# Tuning a minibinder against a grass SUMO-like protein

The target is a Rad60/SUMO-like domain-containing protein from the grass family, Poaceae.

Target sequence: MITLKVLDNEGRRAVHTMRTSDKLQALMDAYYAKASDVTYGTGTFMFDGSVRLRGCKTPADLDLNDGDEIEFYETQVGGGRGCA

Starting binder sequence: SEEEKRRRLRANMVELVEYFTKEHGLSAEKIRAAFAQYANDANFVALTQALVRLRGQIAALEAAGKGGPEQGQKLRKRLARTEAVFEQLVAQQ

This is the structural model for those sequences.
């Protein structure tokens, strides 16, 4: 089990605890459920400023560690979408 | 705060200019140009913060004599991946 922190550009922070073998989609869905002012699927989750999270990947796939921070950015409709 | 973010970005620029010019042979001018161009880009700011953080985490492990364990390899893999993205941005300058 690892705990990941999602931080948006407004300083809002959400935590999500999951197994390193679970799909990151669970983290994304939990974030959208909590962020009532964000339309589902309209944002991008990044870590290290370099890797876009895809829902079909796991923390193990991306070498995420307990306590790692994920950046959430709202994007305009029309952007590409990965495993969604 | 905005003032803290600007101070951090400038400090990160100083560290990363020295690091990438010395260790990767990048042009200091191009690195500074990237910082000037992307100073307000949240993704770029996160990228530079990740580089400094990963380097610091690796240095701490090495200082403790732990640079060979699985954790050290994971951090070096993440650093290399992150460096590649940064170098690509700098090369576009």
């Amino acid at each position: 089990m690892i705990t990941l922190k999602v931080l948006d550009n407004e300083g809002r922070r959400a935590v999500h605890t999951m197994r390193t073998s679970d799909k990151l989609q669970a983290l994304m869905d939990a974030y959208y459920a909590k962020a009532s002012d964000v339309t589902y699927g309209t944002g991008t989750f990044m870590f290290d400023g370099s890797v876009r999270l895809r829902g079909c990947k796991t923390p193990a796939d991306l070498d995420l560690n307990d306590g790692d921070e994920i950046e959430f950015y709202e994007t305009q409709v029309g952007g590409g979408r990965g495993c969604a | 705060s905005e003032e803290e973010k600007r101070r951090r970005l400038r400090a990160n620029m100083v560290e990363l200019v020295e690091y990438f010019t010395k260790e990767h042979g990048l042009s200091a001018e191009k690195i500074r140009a990237a910082f000037a161009q992307y100073a307000n880009d949240a993704n770029f700011v996160a990228l530079t913060q990740a580089l400094v953080r990963l380097r610091g985490q690796i240095a701490a492990l090495e200082a403790a004599g732990k640079g060979g364990p699985e954790q050290g390899q994971k951090l070096r893999k993440r650093l290399a991946r992150t460096e590649a993205v940064f170098e690509q941005l700098v090369a576009q300058q």

Every structure and binding effect described here is computed, not measured.

## 1. R78N

Is it true that R78N, in the binder's helix 4, would leave binding unaffected?

Prediction: No, binding would drop. Neither the start nor this variant settles into a reliable pose, so contacts cannot explain the cost of replacing a long, positive side chain with a short, neutral one. The start remains the working design.

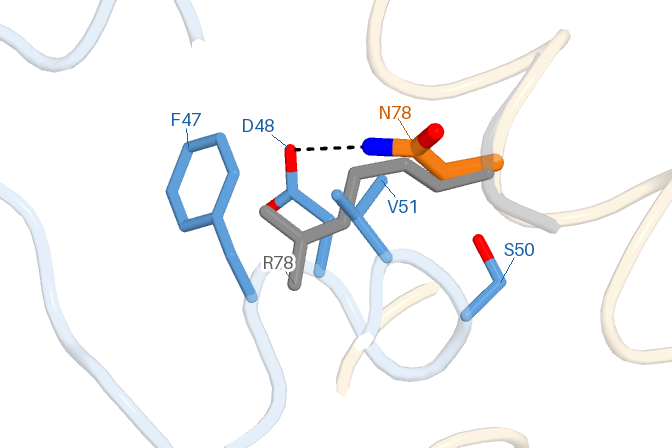
R78N near target F47, D48, S50 and V51, with the old binder overlaid on the new pose (old side chain gray, new orange, target residues blue). Only one of the repeated predictions is pictured each time, with dashes for its possible hydrogen bonds; some don't hold up in repeat predictions, and the text doesn't count them.

## 2. R53K

Does R53K, in helix 3, leave binding intact?

Prediction: Yes, essentially untouched. Lysine preserves the positive charge and makes no consistent contact with the target. The working design keeps R53.

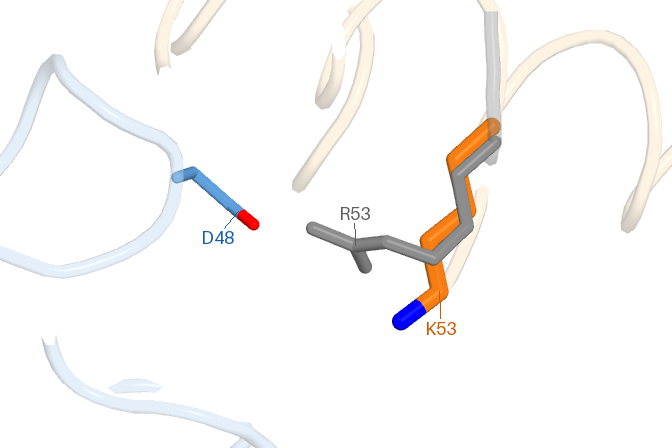
R53K beside target D48.

## 3. N43R

Does N43R, in helix 3, make this a weaker binder?

Prediction: No, a stronger one. A defined pose emerges, with binder R43 resting against target M46 and Y73. Arginine's long stem plausibly reaches these largely nonpolar side chains better than asparagine can. N43R enters the working design.

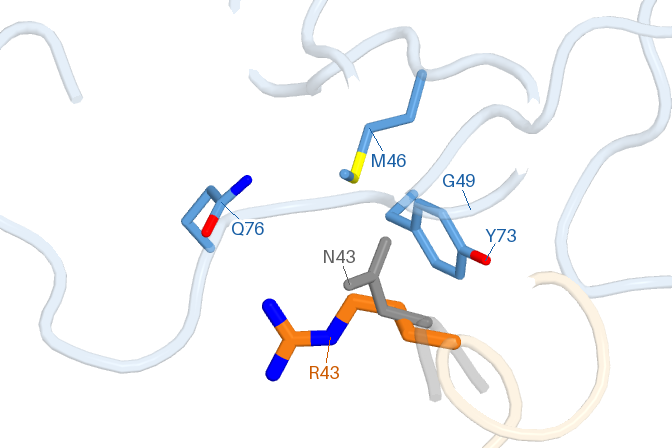
N43R with target M46, G49, Y73 and Q76.

## 4. R78F

Is it true that R78F would leave binding unaffected?

Prediction: No, binding would drop sharply. In the working design, R78 lies against target F47 and D63 and forms salt bridges to target D48 and D68. Phenylalanine offers bulk but no charge for those aspartates, which probably explains why the pose becomes uncertain. R78 stays.

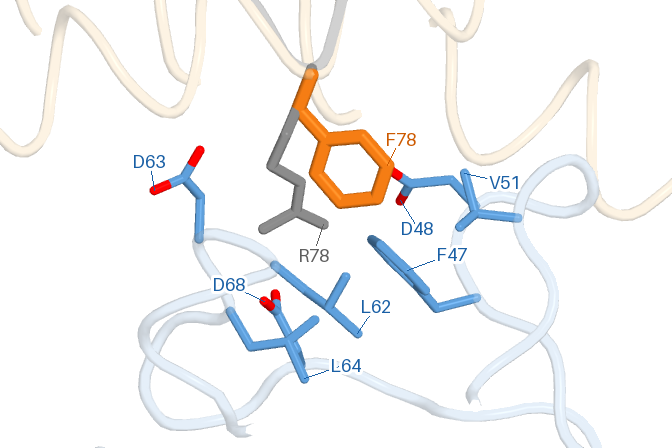
R78F, overlaid on the earlier pose, among target F47, D48, D63 and D68.

## 5. T82A

Does T82A, in helix 4, leave binding intact?

Prediction: Yes, and it improves it greatly. Both side chains only graze target D48 and S50, so the contacts do not explain the gain. Alanine is smaller and favors a helix more than threonine does, and either property may help. T82A is carried forward.

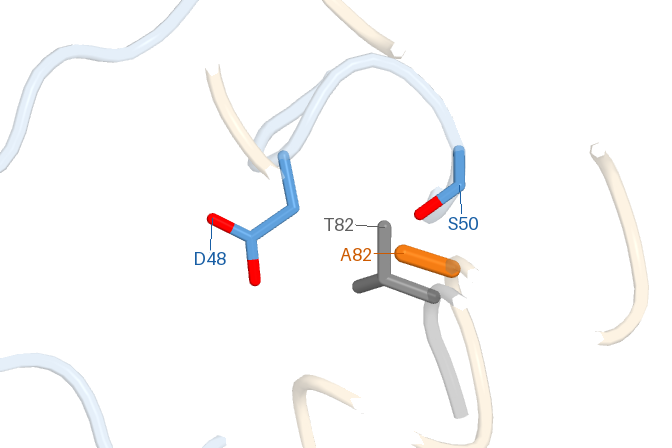
T82A beside target D48 and S50.

## 6. A82L/V85T

Does A82L/V85T, in helix 4, weaken the binder?

Prediction: Yes, by a wide margin. Binder A82 skims target D48 and S50, and binder V85 leans on that same serine, whereas the variant has no dependable pose. Leucine may crowd a tight spot, or threonine's hydroxyl may spoil valine's packing. Neither mutation is kept.

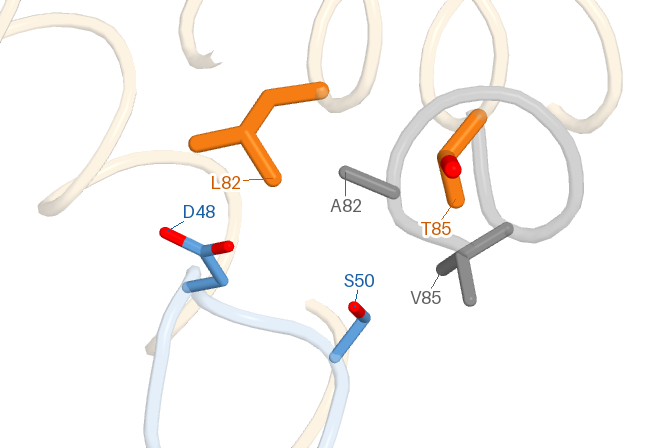
A82L/V85T with target D48 and S50.

## 7. L47V/R78N

Would L47V/R78N leave binding unaffected?

Prediction: No, binding would fall steeply. Binder L47, in helix 3, covers target G49, while binder R78 bridges target D48 and D68 and hydrogen-bonds to the backbone of D63. With both shortened, the binder cannot be placed reliably. R78N is a likely contributor, since it hurts alone in variant 1, but the share of L47V is unknown. Both are set aside.

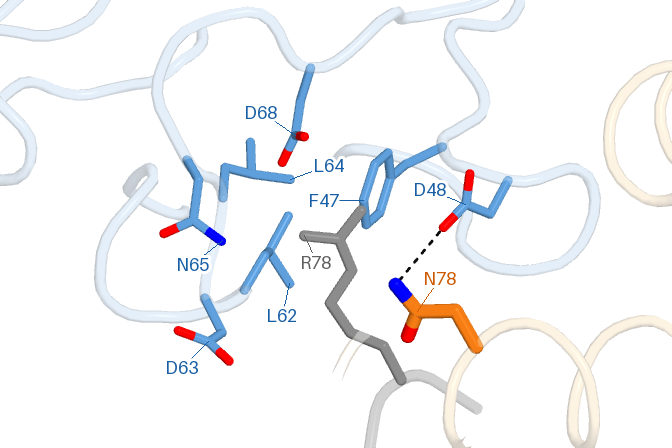
R78N among target F47, D48, D63 and D68.

## 8. R43I/K77R

Does R43I/K77R leave binding intact?

Prediction: Yes, and it improves it. Binder R43 by now touches only target Y73, whereas isoleucine fits against M46, G49 and Y73, as suits a hydrophobic side chain. In helix 4, K77 merely brushes target D63, but R77 forms a salt bridge to it, and binder R81 gains one too. Packing, charge pairing or both could be responsible. The pair joins the working design.

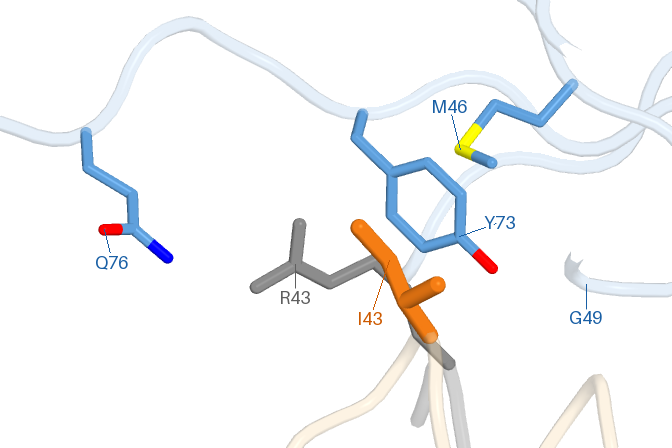
R43I with target M46, G49, Y73 and Q76.

## 9. K74E/R78Q

Does K74E/R78Q, in helix 4, make this a weaker binder?

Prediction: Yes, far weaker. Binder K74 lies along target D63 and hydrogen-bonds to N65, while binder R78 pairs with target D48 and D68. The mutations reverse one positive charge and erase another facing an acidic surface, a likely reason that no clear pose survives. The working design is unchanged.

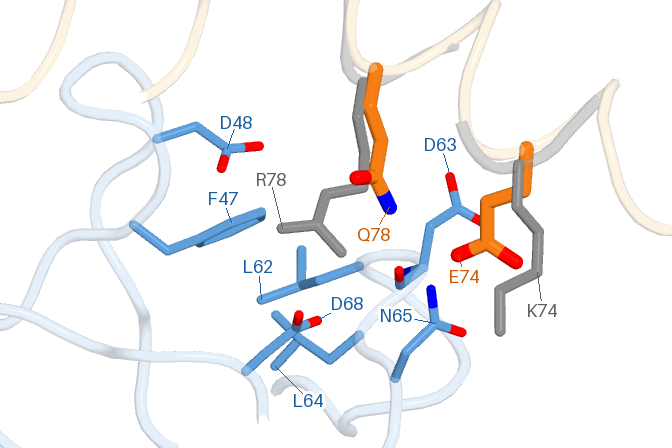
K74E/R78Q, overlaid on the earlier pose, near target D48, D63, N65 and D68.

## 10. L47Y/R81H

Is it true that L47Y/R81H would leave binding unaffected?

Prediction: No, binding would drop heavily. Binder L47 sits against target G49, where tyrosine may be too large. Binder R81 touches target V51, hydrogen-bonds to the L62 backbone and pairs with D63, all hard for a shorter, mostly neutral histidine to reproduce. Either mutation could account for the variant's poorly defined pose, and neither is adopted.

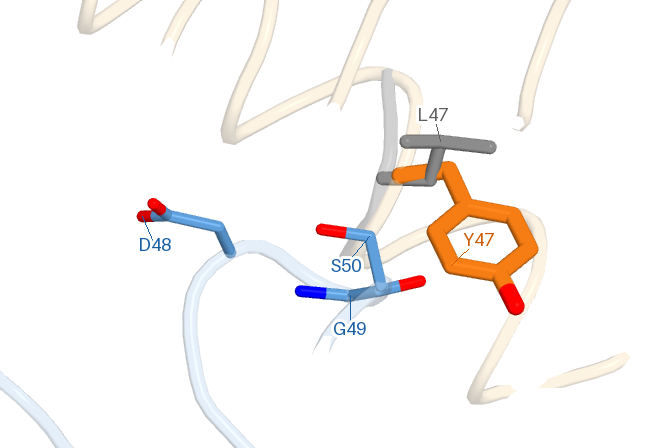
L47Y, overlaid on the earlier pose, beside target D48, G49 and S50.

## 11. A42P/P69S

Does A42P/P69S leave binding intact?

Prediction: Yes, and it strengthens it. Binder position 42 meets target Y73 as either alanine or proline, and loop position 69 makes no lasting contact either way, so the contacts offer no explanation. Proline might steady the beginning of helix 3, or serine might relax the loop. Both pass into the working design.

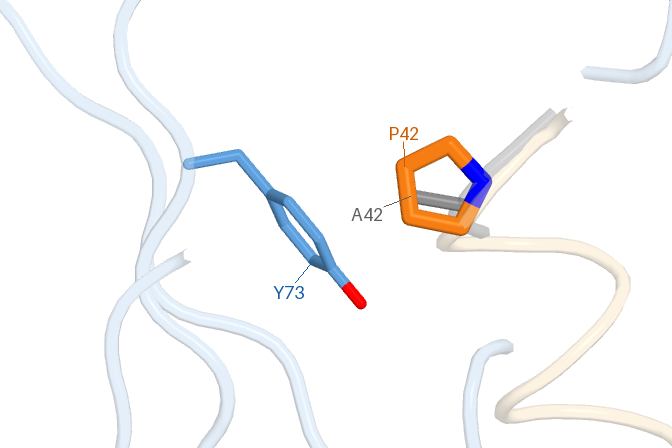
A42P beside target Y73.

## 12. G68D/A82V

Does G68D/A82V weaken the binder?

Prediction: Yes, it is weaker. The binder's loop position 68 has no stable target contact before or after. Binder A82 just reaches target S50, while V82 presses on target D48, so added contact need not mean improvement. Threonine, leucine and valine at 82 all appear in poorer designs, suggesting limited room, although losing a flexible loop glycine may also matter. Both mutations are dropped.

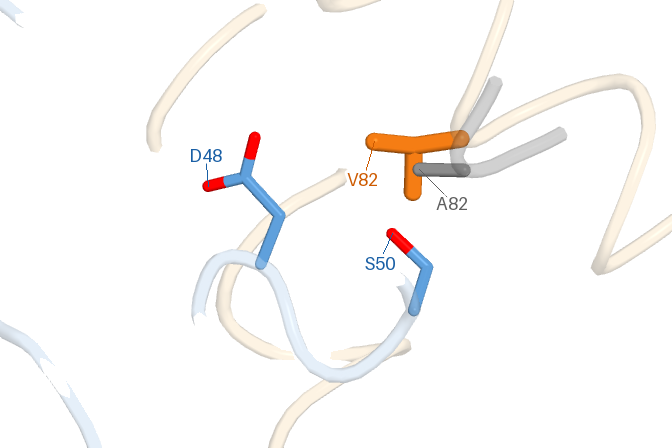
A82V with target D48 and S50.

## 13. L54K

Would L54K, in helix 3, leave binding unaffected?

Prediction: No, binding would fall sharply. Leucine hardly meets target D48, and lysine gains a salt bridge to it. However, binder R78 loses its own bridge to that aspartate and its packing against target D63, and binder R81 loses its bridge to D63. The new lysine seems to compete with a better arrangement already in place. L54 stays.

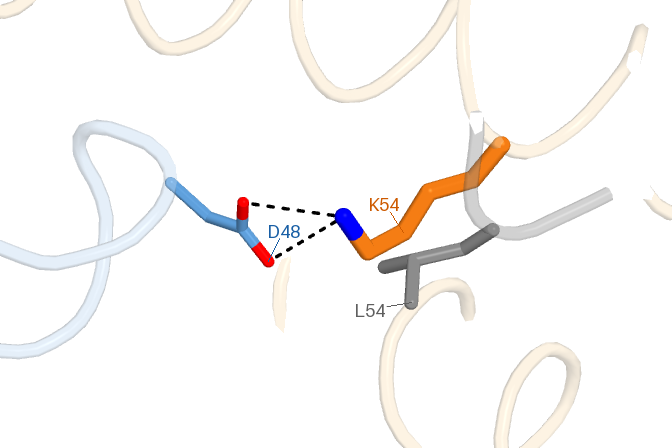
L54K beside target D48.

## 14. D41E

Does D41E, in the loop before helix 3, leave binding intact?

Prediction: Yes, essentially untouched. Binder D41 has only a glancing contact with target R81, and the longer, equally charged glutamate has no regular partner. Little seems to depend on that contact, and the working design retains D41.

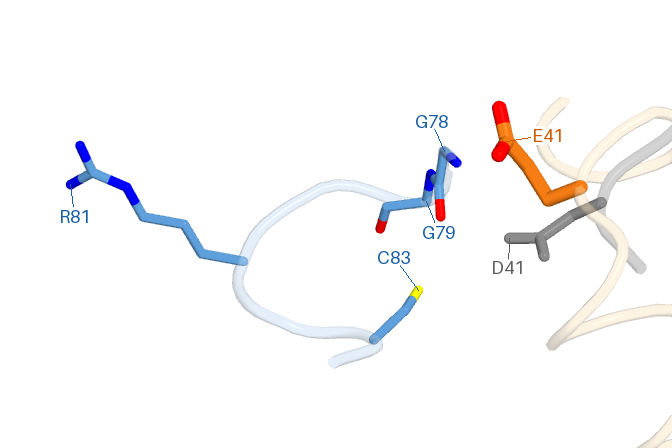
D41E near target G78, G79, R81 and C83.

## 15. I43R/L47S

Does I43R/L47S make this a weaker binder?

Prediction: Yes, weaker. Binder I43 contacts target M46, G49, Y73 and R81, of which arginine keeps only Y73. Serine at 47 trades packing against target G49 for a hydrogen bond to S50. Elsewhere, binder L54 settles against target D48, but binder P42 and R78 lose target Y73 and F47, respectively. The new contacts apparently do not repay the lost packing, and the pair is discarded.

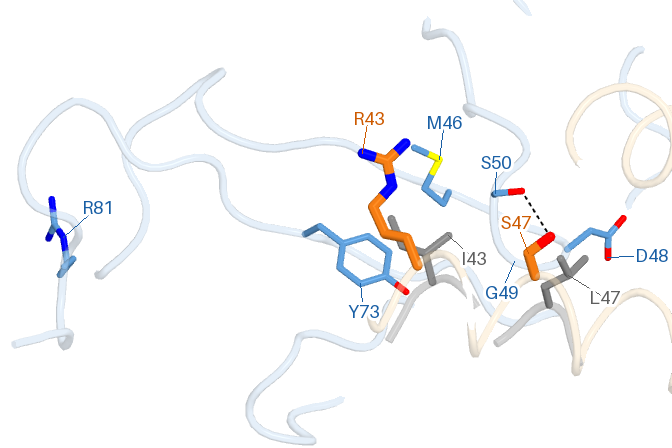
I43R/L47S with target M46, G49, S50, Y73 and R81.

## 16. I43F

Is it true that I43F would leave binding unaffected?

Prediction: No, binding would drop. Phenylalanine still meets target M46 and Y73 but gives up G49 and R81. Both side chains are hydrophobic, so shape probably decides, with branched isoleucine fitting better than a flat ring. I43 stays.

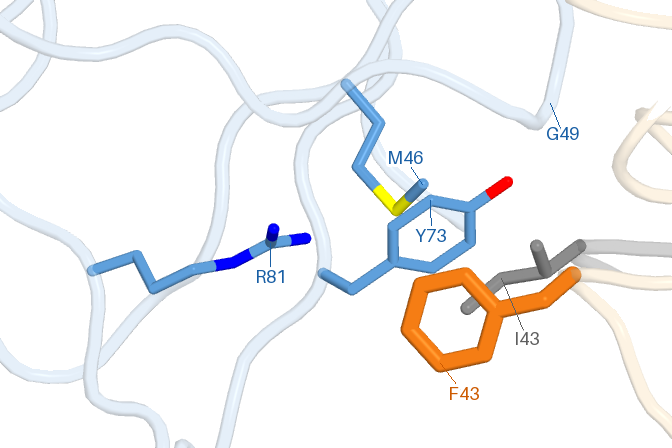
I43F among target M46, G49, Y73 and R81.

## 17. P42I/I43D

Does P42I/I43D leave binding intact?

Prediction: No, it impairs binding severely. Binder P42 and I43 together cover the target patch around M46 and Y73, and without them no convincing pose is found. Burying a charged aspartate there is probably costly, though removing proline may contribute. Neither mutation is retained.

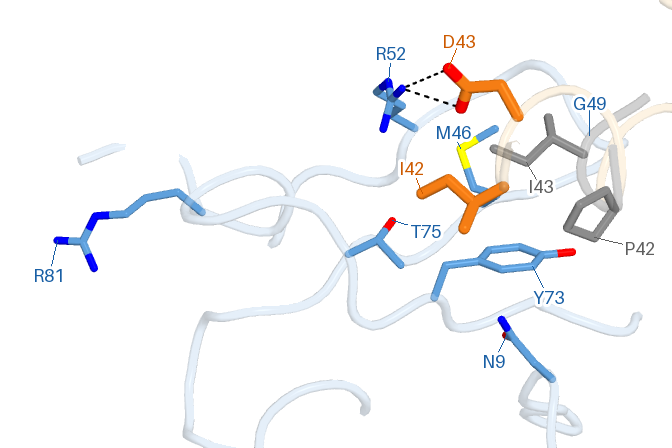
P42I/I43D near target M46, G49, Y73 and R81.

## 18. L54P

Does L54P weaken the binder?

Prediction: Yes, greatly. Leucine's faint contact with target D48 disappears, and neighboring binder R53 loses its salt bridge to that residue. Proline lacks a backbone hydrogen-bond donor and probably distorts the middle of helix 3. As with L54K, the harm seems to travel through other residues. L54 is kept.

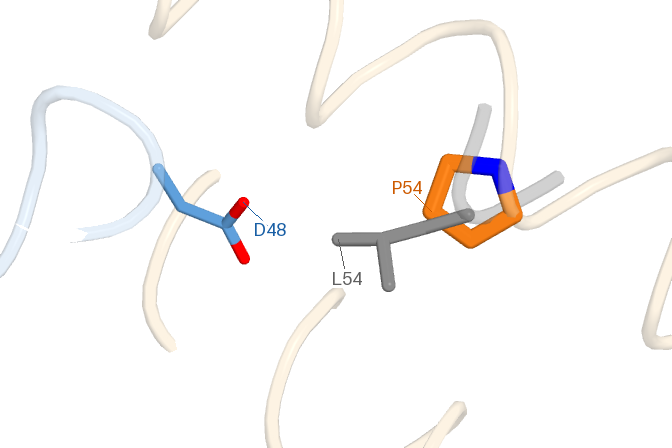
L54P beside target D48.

## What this target wants

The best design overall is variant 11, which carries A42P/N43I/P69S/K77R/T82A and is predicted to bind far better than the start.

Final binder sequence: SEEEKRRRLRANMVELVEYFTKEHGLSAEKIRAAFAQYANDPIFVALTQALVRLRGQIAALEAAGKGGSEQGQKLRRRLARAEAVFEQLVAQQ

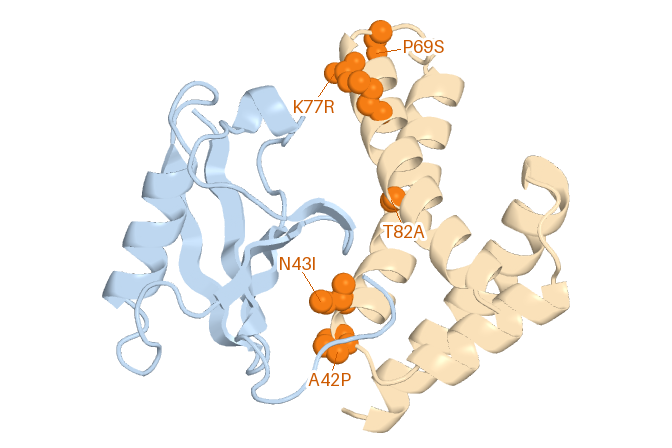
The final complex, with the target pale blue, the binder pale orange and side chains that differ from the start as orange spheres.

The predictions favor long, positive side chains on binder helix 4, facing the target's acidic loops. Arginine at 78 has the strongest support, pairing with target D48 and D68. Binder R77 and R81 pair with target D63, K74 hydrogen-bonds to target N65, and R53 reaches target D48 from helix 3.

They also favor medium-sized nonpolar side chains: isoleucine at binder 43 against target M46 and Y73, leucine at 47 over target G49, and valine at 85 on target S50, though the last two are tested only in double mutations. Binder position 82 does best with a small alanine, and 42 accommodates proline.

The predictions argue against removing helix 4's positive charges, enlarging position 82, placing aspartate or phenylalanine at 43, and putting proline in the middle of helix 3. They also warn against a new salt bridge, such as lysine's at 54, that comes at the expense of existing ones.